# Mutations in a nanobody designed against an Enterococcus faecalis DUF5067 protein

The target was a DUF5067 domain-containing protein from Enterococcus faecalis, possibly a single domain of it. The site comprised the N-terminal segment and its strand, a nearby helix, and a strand-loop-strand stretch toward the C-terminus.

Target sequence: MTVPDGVLKITEFQKGTSFDGKPIFYVLFDLTNNTKEAQDVQMLYSSFVSVSQNTGDTTEDLTYGIVNDSPIKDRIDMLNKKVNPGATVQAAYPYEFADETKPVTFTFRDSMFSMGDPIAVEEITIK

Starting nanobody (VHH) sequence: QVQLQESGGGLVQAGDSLRLSCAASGRTSSIYNMGWFRQAPGKEREFVAGIRWSSGSTHYADFVKGRFTISRDNVKNTVYLQMNSLKPEDTAVYYCAALSIRKDGTVFTLTNYWGQGTQVTVSS

Predicted starting complex, target first:
């Protein structure tokens, strides 16, 4: 069994617009793979982080936001690649807001000790 | 930075007990989980036991089968692994590990830390 091992550093948030005009935000991050095998960037990121919003009556899990030609396209394209052992890549995950007027909830998970329960929950206002 | 230092390894006979310690130093307020992994020669590093710092909840690999107990001392920032009924198959380098989450404004850093390991050898 290969233990997920690495460093996830979320460095910045940016706002944008989906292909059909809806509000989007980007999570920019650096991801280091310390395992012995190449790892899917999107899958490794998602093993550490999930994102949601409380809209008042519901909690909405946020999903991938489809974007037009983005100035950070190279970072977004990184989600479709694998990060080699010992390497660090710069990527970005676009999310469609459920409600642009409300904070976004980041839930961090224990990928190291195989105890899938959340270990930290942070609310962030994307500006 | 978090630094982890293991101690308590050694050579013992099958059936014996041994207690490992791991002291954490540095930025320990960012630690959320600590625990133990082991690596035998020619094998992959494998999970042994973990403890969630906030709740004290514990989790064990199936091969432990009640023989090992993980515990903590919050004042000393130390985690322990009590290993009973040791078998030759338990021979490995035992590594302490910690999962850290740090927040600086809107920057979040999730980091895995490892000790240098302590050898446990169980002779038949």
């Amino acid at each position: 069994m290969t233990v997920p091992d690495g460093v996830l550093k979320i460095t910045e948030f940016q706002k944008g617009t989906s292909f059909d005009g809806k509000p989007i935000f980007y999570v920019l991050f650096d991801l280091t793979n310390n395992t012995k095998e190449a790892q899917d960037v999107q899958m490794l990121y998602s093993s550490f982080v999930s994102v949601s919003q409380n809209t008042g009556d519901t909690t909405e899990d946020l999903t991938y936001g489809i974007v037009n030609d983005s100035p950070i396209k190279d970072r977004i394209d990184m989600l479709n690649k694998k990060v080699n052992p010992g390497a660090t890549v710069q990527a970005a995950y676009p999310y469609e807001f459920a409600d642009e007027t409300k904070p976004v909830t980041f839930t961090f998970r224990d990928s190291m000790f195989s105890m899938g329960d959340p270990i930290a929950v942070e609310e962030i206002t994307i500006k | 930075q978090v630094q982890l230092q293991e101690s308590g390894g050694g050579l013992v006979q099958a059936g014996d007990s041994l207690r490992l310690s791991c002291a954490a130093s540095g930025r320990t307020s960012s630690i959320y989980n600590m625990g133990w992994f082991r690596q035998a020669p020619g094998k992959e590093r494998e999970f042994v036991a973990g403890i969630r710092w906030s709740s004290g909840s514990t989790h064990y690999a199936d091969f432990v089968k009640g023989r090992f107990t993980i515990s903590r001392d919050n004042v000393k920032n130390t985690v322990y692994l009590q290993m009973n009924s040791l078998k030759p198959e338990d021979t490995a380098v035992y590594y302490c590990a910690a999962l850290s989450i740090r927040k600086d404004g809107t920057v979040f850093t999730l980091t895995n830390y490892w000790g240098q390991g302590t050898q446990v050898t169980v002779s038949s």

All structures and outcomes came from a model's prediction of the interface, and none was measured in a laboratory. Residues are numbered sequentially along each chain, without an antibody numbering scheme. Mutations were always in the nanobody, and each variant was compared with its parent, the best design up to that point.

## Tyr32Ser, Asn33Trp and Arg52Gln

Tyr32Ser and Asn33Trp in CDR1, with Arg52Gln in CDR2, left predicted binding about unchanged, and the parent was kept. Tyr32 had rested against target Ile119 and Ala120, whereas serine only grazed Ile119. Trp33 still met target Phe113 but lacked asparagine's hydrogen bond to target Asp110. Gln52 preserved a hydrogen bond to the target's Pro118 backbone while losing contact with Ile119.

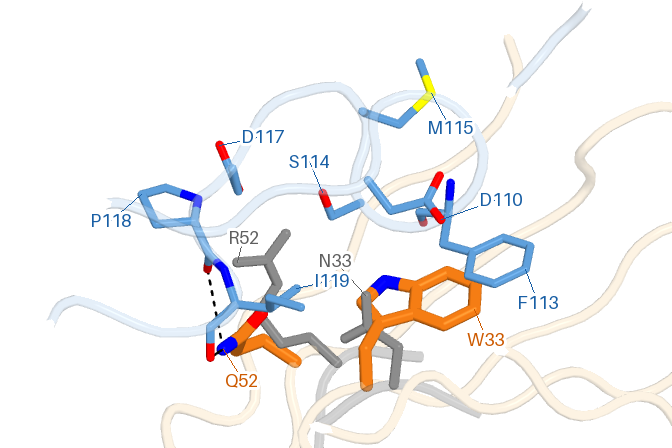
Asn33Trp and Arg52Gln near target Asp110, Phe113, Pro118 and Ile119, with old side chains in gray, new ones in orange and target residues in blue. Here and below, any dashes link polar atoms that lie close in one sampled model; some don't hold up in repeat predictions, and the text doesn't count them.

## Gly35Ser, Arg52Ile and Thr109Val

With Gly35Ser (CDR1), Arg52Ile (CDR2) and Thr109Val (CDR3), the variant ranked far worse and could not be placed reliably on the target. Gly35 and Thr109 had made only marginal contact. Isoleucine cannot donate the side-chain hydrogen bond that both arginine and glutamine gave target Pro118, a possible but unisolated cause.

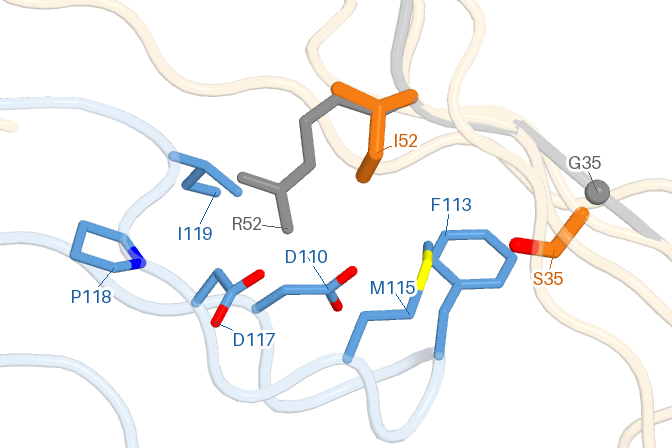
Arg52Ile and Gly35Ser, overlaid on the parent's pose, near target Phe113, Pro118 and Ile119.

## Phe108Arg

Phe108Arg in CDR3 caused a large predicted loss, leaving no dependable model of the complex. The nanobody's phenylalanine had paired through its backbone with target Ile10 and nestled among target Ile10, Phe108, Glu122 and Ile124. This mostly hydrophobic patch probably accommodated a charged group poorly, despite the nearby glutamate.

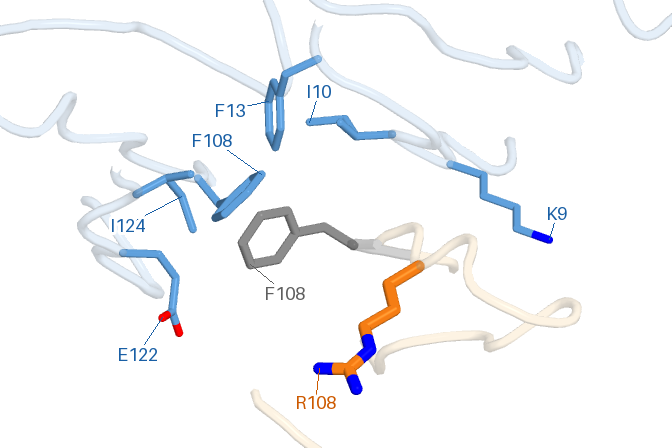
Phe108Arg, overlaid on the parent's pose, among target Ile10, Phe108, Glu122 and Ile124.

## Thr106Ile

The CDR3 mutation Thr106Ile scored level with the parent and was not retained. Both side chains leaned against target Phe13, so extra hydrophobicity there appeared to offer little.

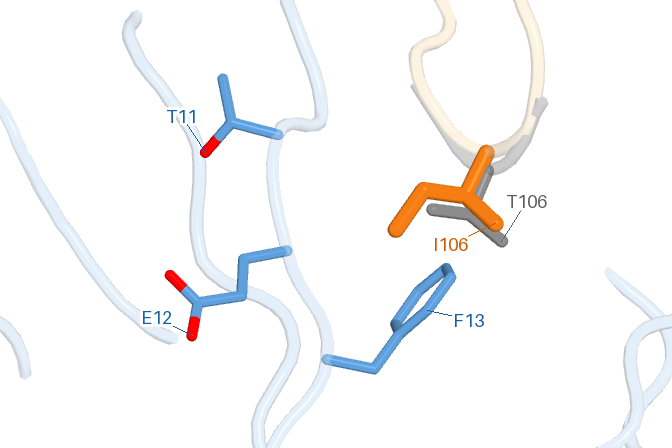
Thr106Ile beside target Thr11, Glu12 and Phe13.

## Tyr32Phe

Tyr32Phe in CDR1 gave a predicted gain and became the parent. The ring stayed against target Ile119 but left Ala120, which nanobody Ile101 now reached. Nanobody Leu99 also gained contact with target Met112 and Phe113. Removing a polar hydroxyl may have helped the loops settle on this nonpolar surface.

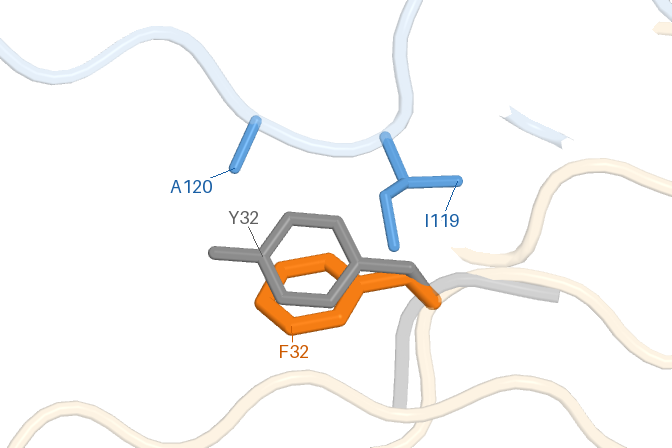
Tyr32Phe beside target Ile119 and Ala120.

## Asn33Ala, Thr109Glu and Asn112His

Predicted binding was stronger with Asn33Ala in CDR1 plus Thr109Glu and Asn112His in CDR3, and all three were carried forward. Ala33 gave up the hydrogen bond to target Asp110, but His112 formed one instead. Histidine kept asparagine's backbone pairing with target Gly6 and its contact with Met112, and additionally reached target Phe48. Glu109 lay against target Lys9, a complementary charge, although no salt bridge was seen. The gain could not be assigned to any one mutation.

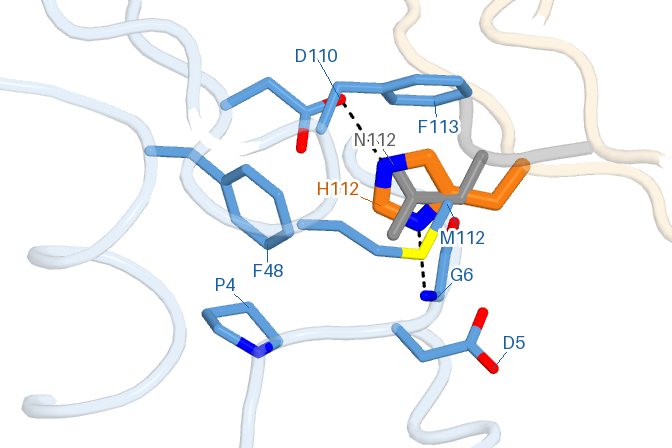
Asn112His among target Gly6, Phe48, Asp110 and Met112.

## His59Ser

His59Ser in CDR2 ranked better and was adopted. Histidine had touched target Ser114 and hydrogen-bonded to its backbone; serine bonded to the backbone of target Phe113 instead. A small polar side chain may have fitted more comfortably against this loop.

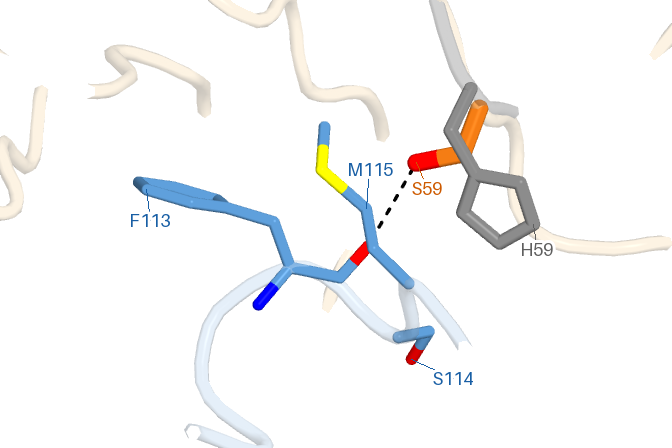
His59Ser beside target Phe113, Ser114 and Met115.

## Leu110Phe

Leu110Phe in CDR3 made the nanobody much less likely to bind, by the model. Backbone pairing with target Leu8 and contact with Ile119 persisted, but the ring met target Leu8 and Phe108, no longer touching Phe48. Elsewhere, nanobody Phe37 lost target Val3 and Phe113, and Ala97 lost target Met112. The larger side chain may have pushed the surfaces apart.

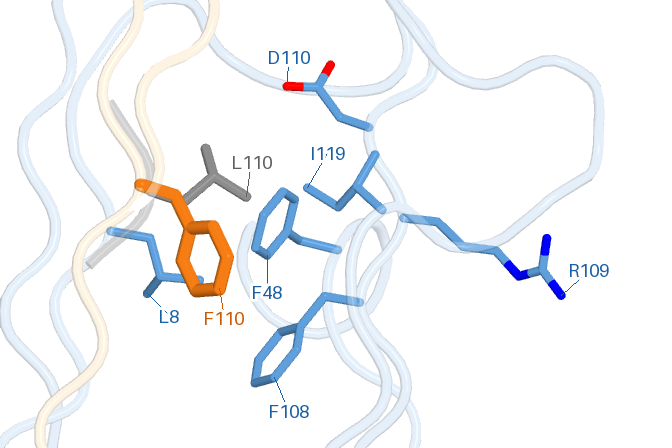
Leu110Phe among target Leu8, Phe48, Phe108 and Ile119.

## Phe32Glu, Ile101Leu and His112Ser

The combination of Phe32Glu (CDR1) with Ile101Leu and His112Ser (CDR3) scored below the parent. Glu32 put a charge against hydrophobic target Ile119, and Leu101 shifted from that residue to target Phe108. Ser112 kept its bonds to target Gly6 and added one to Asp5, but lost Pro4, Phe48 and Asp110. A new salt bridge from nanobody Arg52 to target Asp110 evidently did not make up the difference.

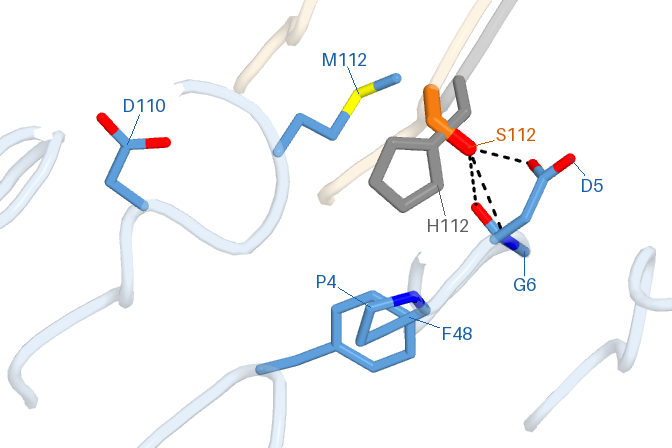
His112Ser near target Asp5, Gly6, Phe48 and Asp110.

## Gly50Asn

Gly50Asn in CDR2 weakened predicted binding. Glycine had scarcely reached the target, whereas asparagine touched target Phe113 and hydrogen-bonded to its backbone. However, nanobody Ser59 lost its bond to that backbone, and Arg52 lost contact with target Met115. The added side chain seemed to displace existing interactions.

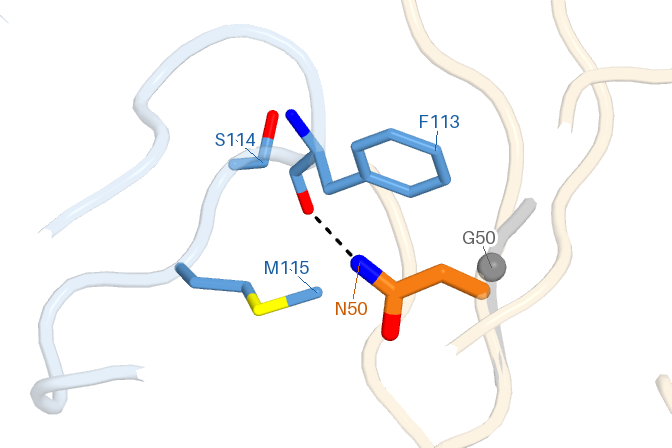
Gly50Asn beside target Phe113, Ser114 and Met115.

## Leu99His, Glu109Gln and His112Leu

The CDR3 variant carrying Leu99His, Glu109Gln and His112Leu scored far below the parent, and its binding position was uncertain. The mutations introduced polarity beside target Ile119, removed the charge beside target Lys9 and eliminated the ring that had hydrogen-bonded to target Asp110. Any of these could have contributed.

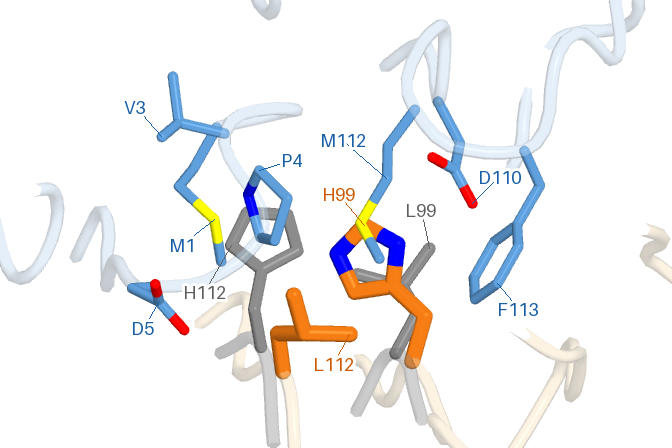
His112Leu and Leu99His near target Asp5, Asp110, Met112 and Phe113.

## Ala98Leu

A large predicted loss followed Ala98Leu, at the base of CDR3. Alanine had only brushed target Met112 and Phe113, and leucine added no real contact. Meanwhile, nanobody Phe37, Ala97 and His112 lost target Val3, Met112 and Pro4, respectively. Extra bulk may have disturbed how the loop sat.

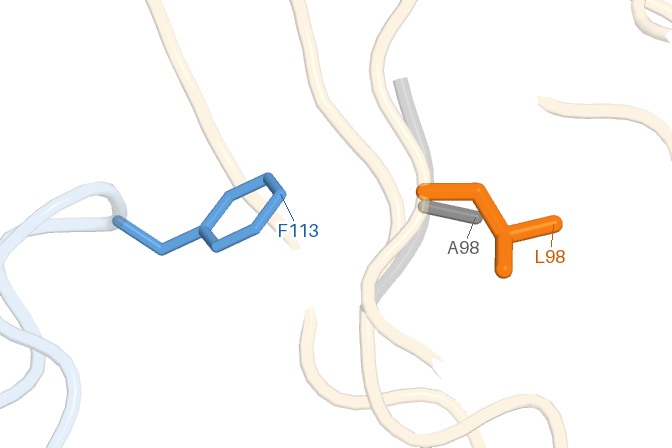
Ala98Leu near target Phe113.

## Leu99Gln, Val107Ile and Phe108Leu

Together, Leu99Gln, Val107Ile and Phe108Leu in CDR3 ranked far worse. Gln99 left target Asp110 and Ile119 for Met112 and Phe113, while Ile107 added contact with target Thr11. Leu108 retained its backbone pairing with target Ile10 and contact with target Phe108, but lost Ala120. Poorer hydrophobic coverage of target Ile119 and Ala120 was a plausible cause, although the mutations were not separated.

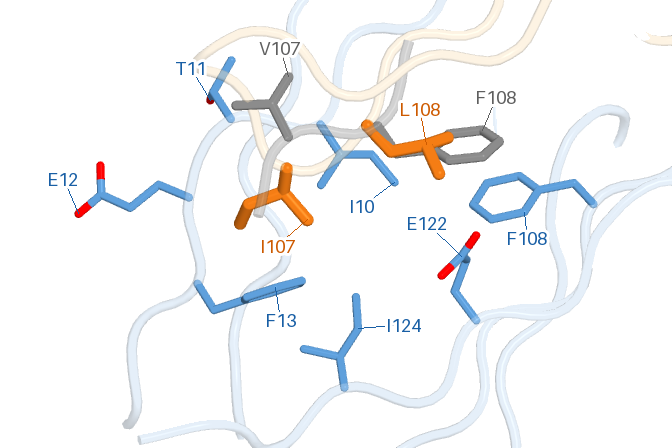
Phe108Leu and Val107Ile near target Ile10, Thr11 and Phe108.

## Ala98Phe

Predicted binding was much weaker with Ala98Phe in CDR3. Like leucine, the ring only skimmed target Phe113. Nanobody Phe37 and Ala97 again lost target Val3 and Met112, and Ser59 lost its hydrogen bond to target Phe113. Both substitutions suggested that position 98 had little room.

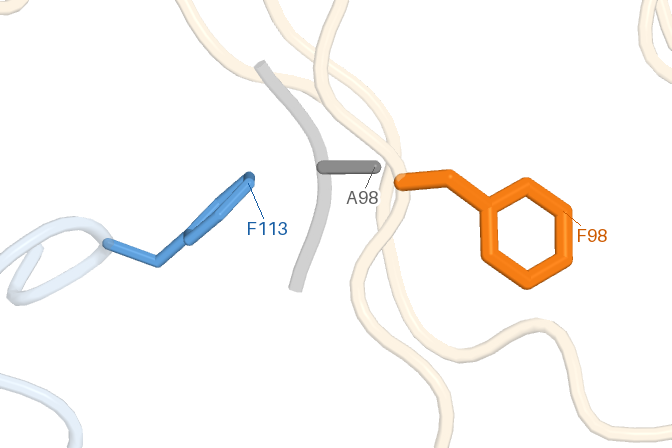
Ala98Phe near target Phe113.

## His112Glu

His112Glu in CDR3 ranked far below the parent. Glutamate touched target Val7 and Met112 but lost the bonds to Gly6 and the contact with Phe48. It also placed a negative charge near target Asp110, probably turning a hydrogen-bonding partner into a source of repulsion.

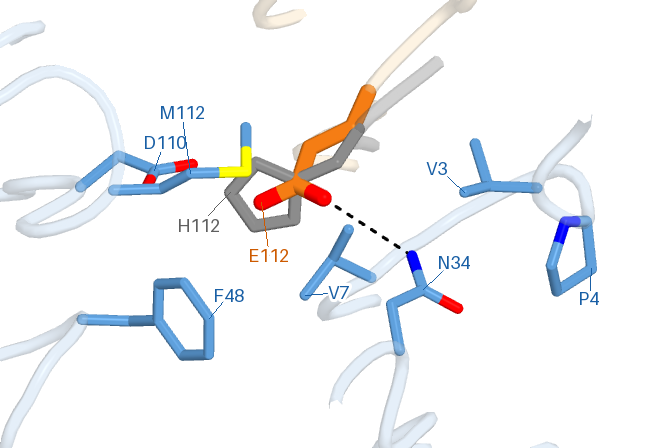
His112Glu near target Val7, Phe48, Asp110 and Met112.

## Phe32Tyr, Val107Ile and His112Ala

By the model, a variant with Phe32Tyr (CDR1), Val107Ile and His112Ala (CDR3) was far less likely to bind. Tyr32 still met target Ile119, and Ile107 spread along target Ile10 to Phe13. Ala112, however, retained only target Met112 from histidine's network. That loss may have dominated, though the return to tyrosine also undid an earlier predicted gain.

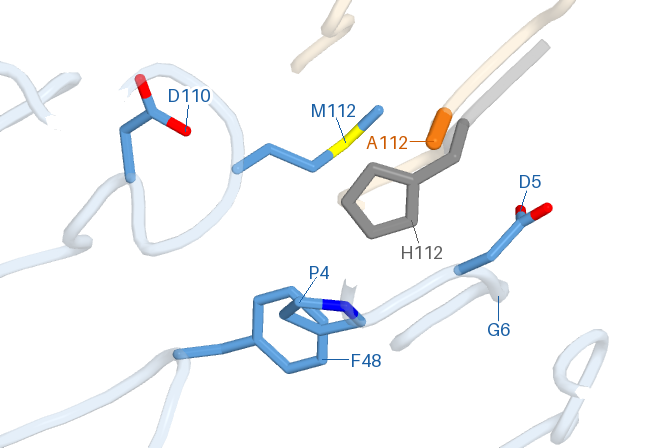
His112Ala near target Gly6, Phe48, Asp110 and Met112.

## His112Ser

On its own, His112Ser in CDR3 produced a large predicted loss. Serine again bonded to target Asp5 and Gly6 while losing Pro4, Phe48 and Asp110, and nanobody Leu99 and Ile101 both left target Ile119. Hydrogen bonds to the N-terminal segment thus seemed unable to replace the ring's reach. The loss had been milder alongside Phe32Glu and Ile101Leu, perhaps because of that variant's salt bridge from nanobody Arg52 to target Asp110.

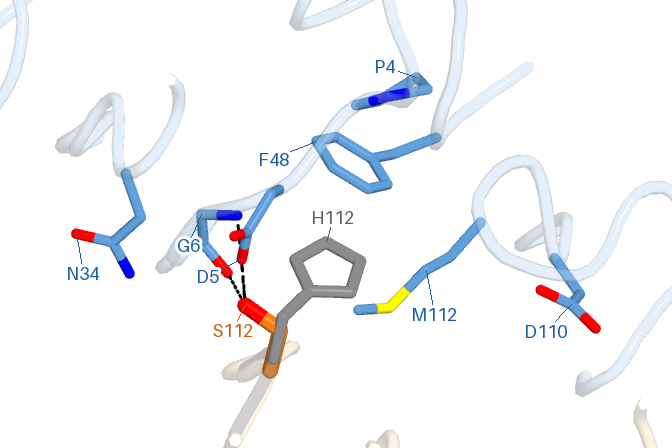
His112Ser near target Asp5, Gly6, Phe48 and Asp110.

## Final design

The best design carried Tyr32Phe, Asn33Ala, His59Ser, Thr109Glu and Asn112His. It ranked far better than the starting nanobody, and its interface was predicted with confidence.

Final sequence: QVQLQESGGGLVQAGDSLRLSCAASGRTSSIFAMGWFRQAPGKEREFVAGIRWSSGSTSYADFVKGRFTISRDNVKNTVYLQMNSLKPEDTAVYYCAALSIRKDGTVFELTHYWGQGTQVTVSS

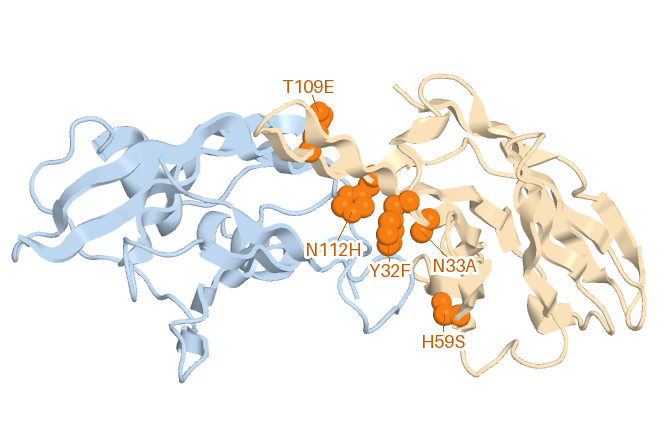
The final complex, with the target in pale blue, the nanobody in pale orange and side chains that differ from the start as orange spheres.

## What the predictions favor at this site

The predictions favored a CDR3 that ran along the target's N-terminal strand, with nanobody residues 108, 110 and 112 pairing through their backbones with target Ile10, Leu8 and Gly6. Their preferred side chains were phenylalanine at 108, against a hydrophobic patch; leucine at 110, between target Phe48 and Ile119; and histidine at 112, reaching target Phe48 and Met112 while hydrogen-bonding to Asp110.

Around this core, nonpolar Phe32, Leu99 and Ile101 covered target Ile119, while framework Phe37, Phe47 and Trp114, with Ala97, enclosed the target's Met112–Phe113 loop. Small, polar Ser59 suited that loop's backbone. Arg52 hydrogen-bonded to the target's Asp117 and Pro118 backbone, Lys103 formed a salt bridge with target Glu122, and Glu109 lay beside target Lys9, although these three were never varied alone.

The predictions argued against added bulk at nanobody positions 50, 98 and 110, arginine at 108, and an acidic or small residue at 112. New contacts brought no predicted benefit when they came at the expense of those with target Val3, Met112 or Ile119 and disrupted the surrounding fit.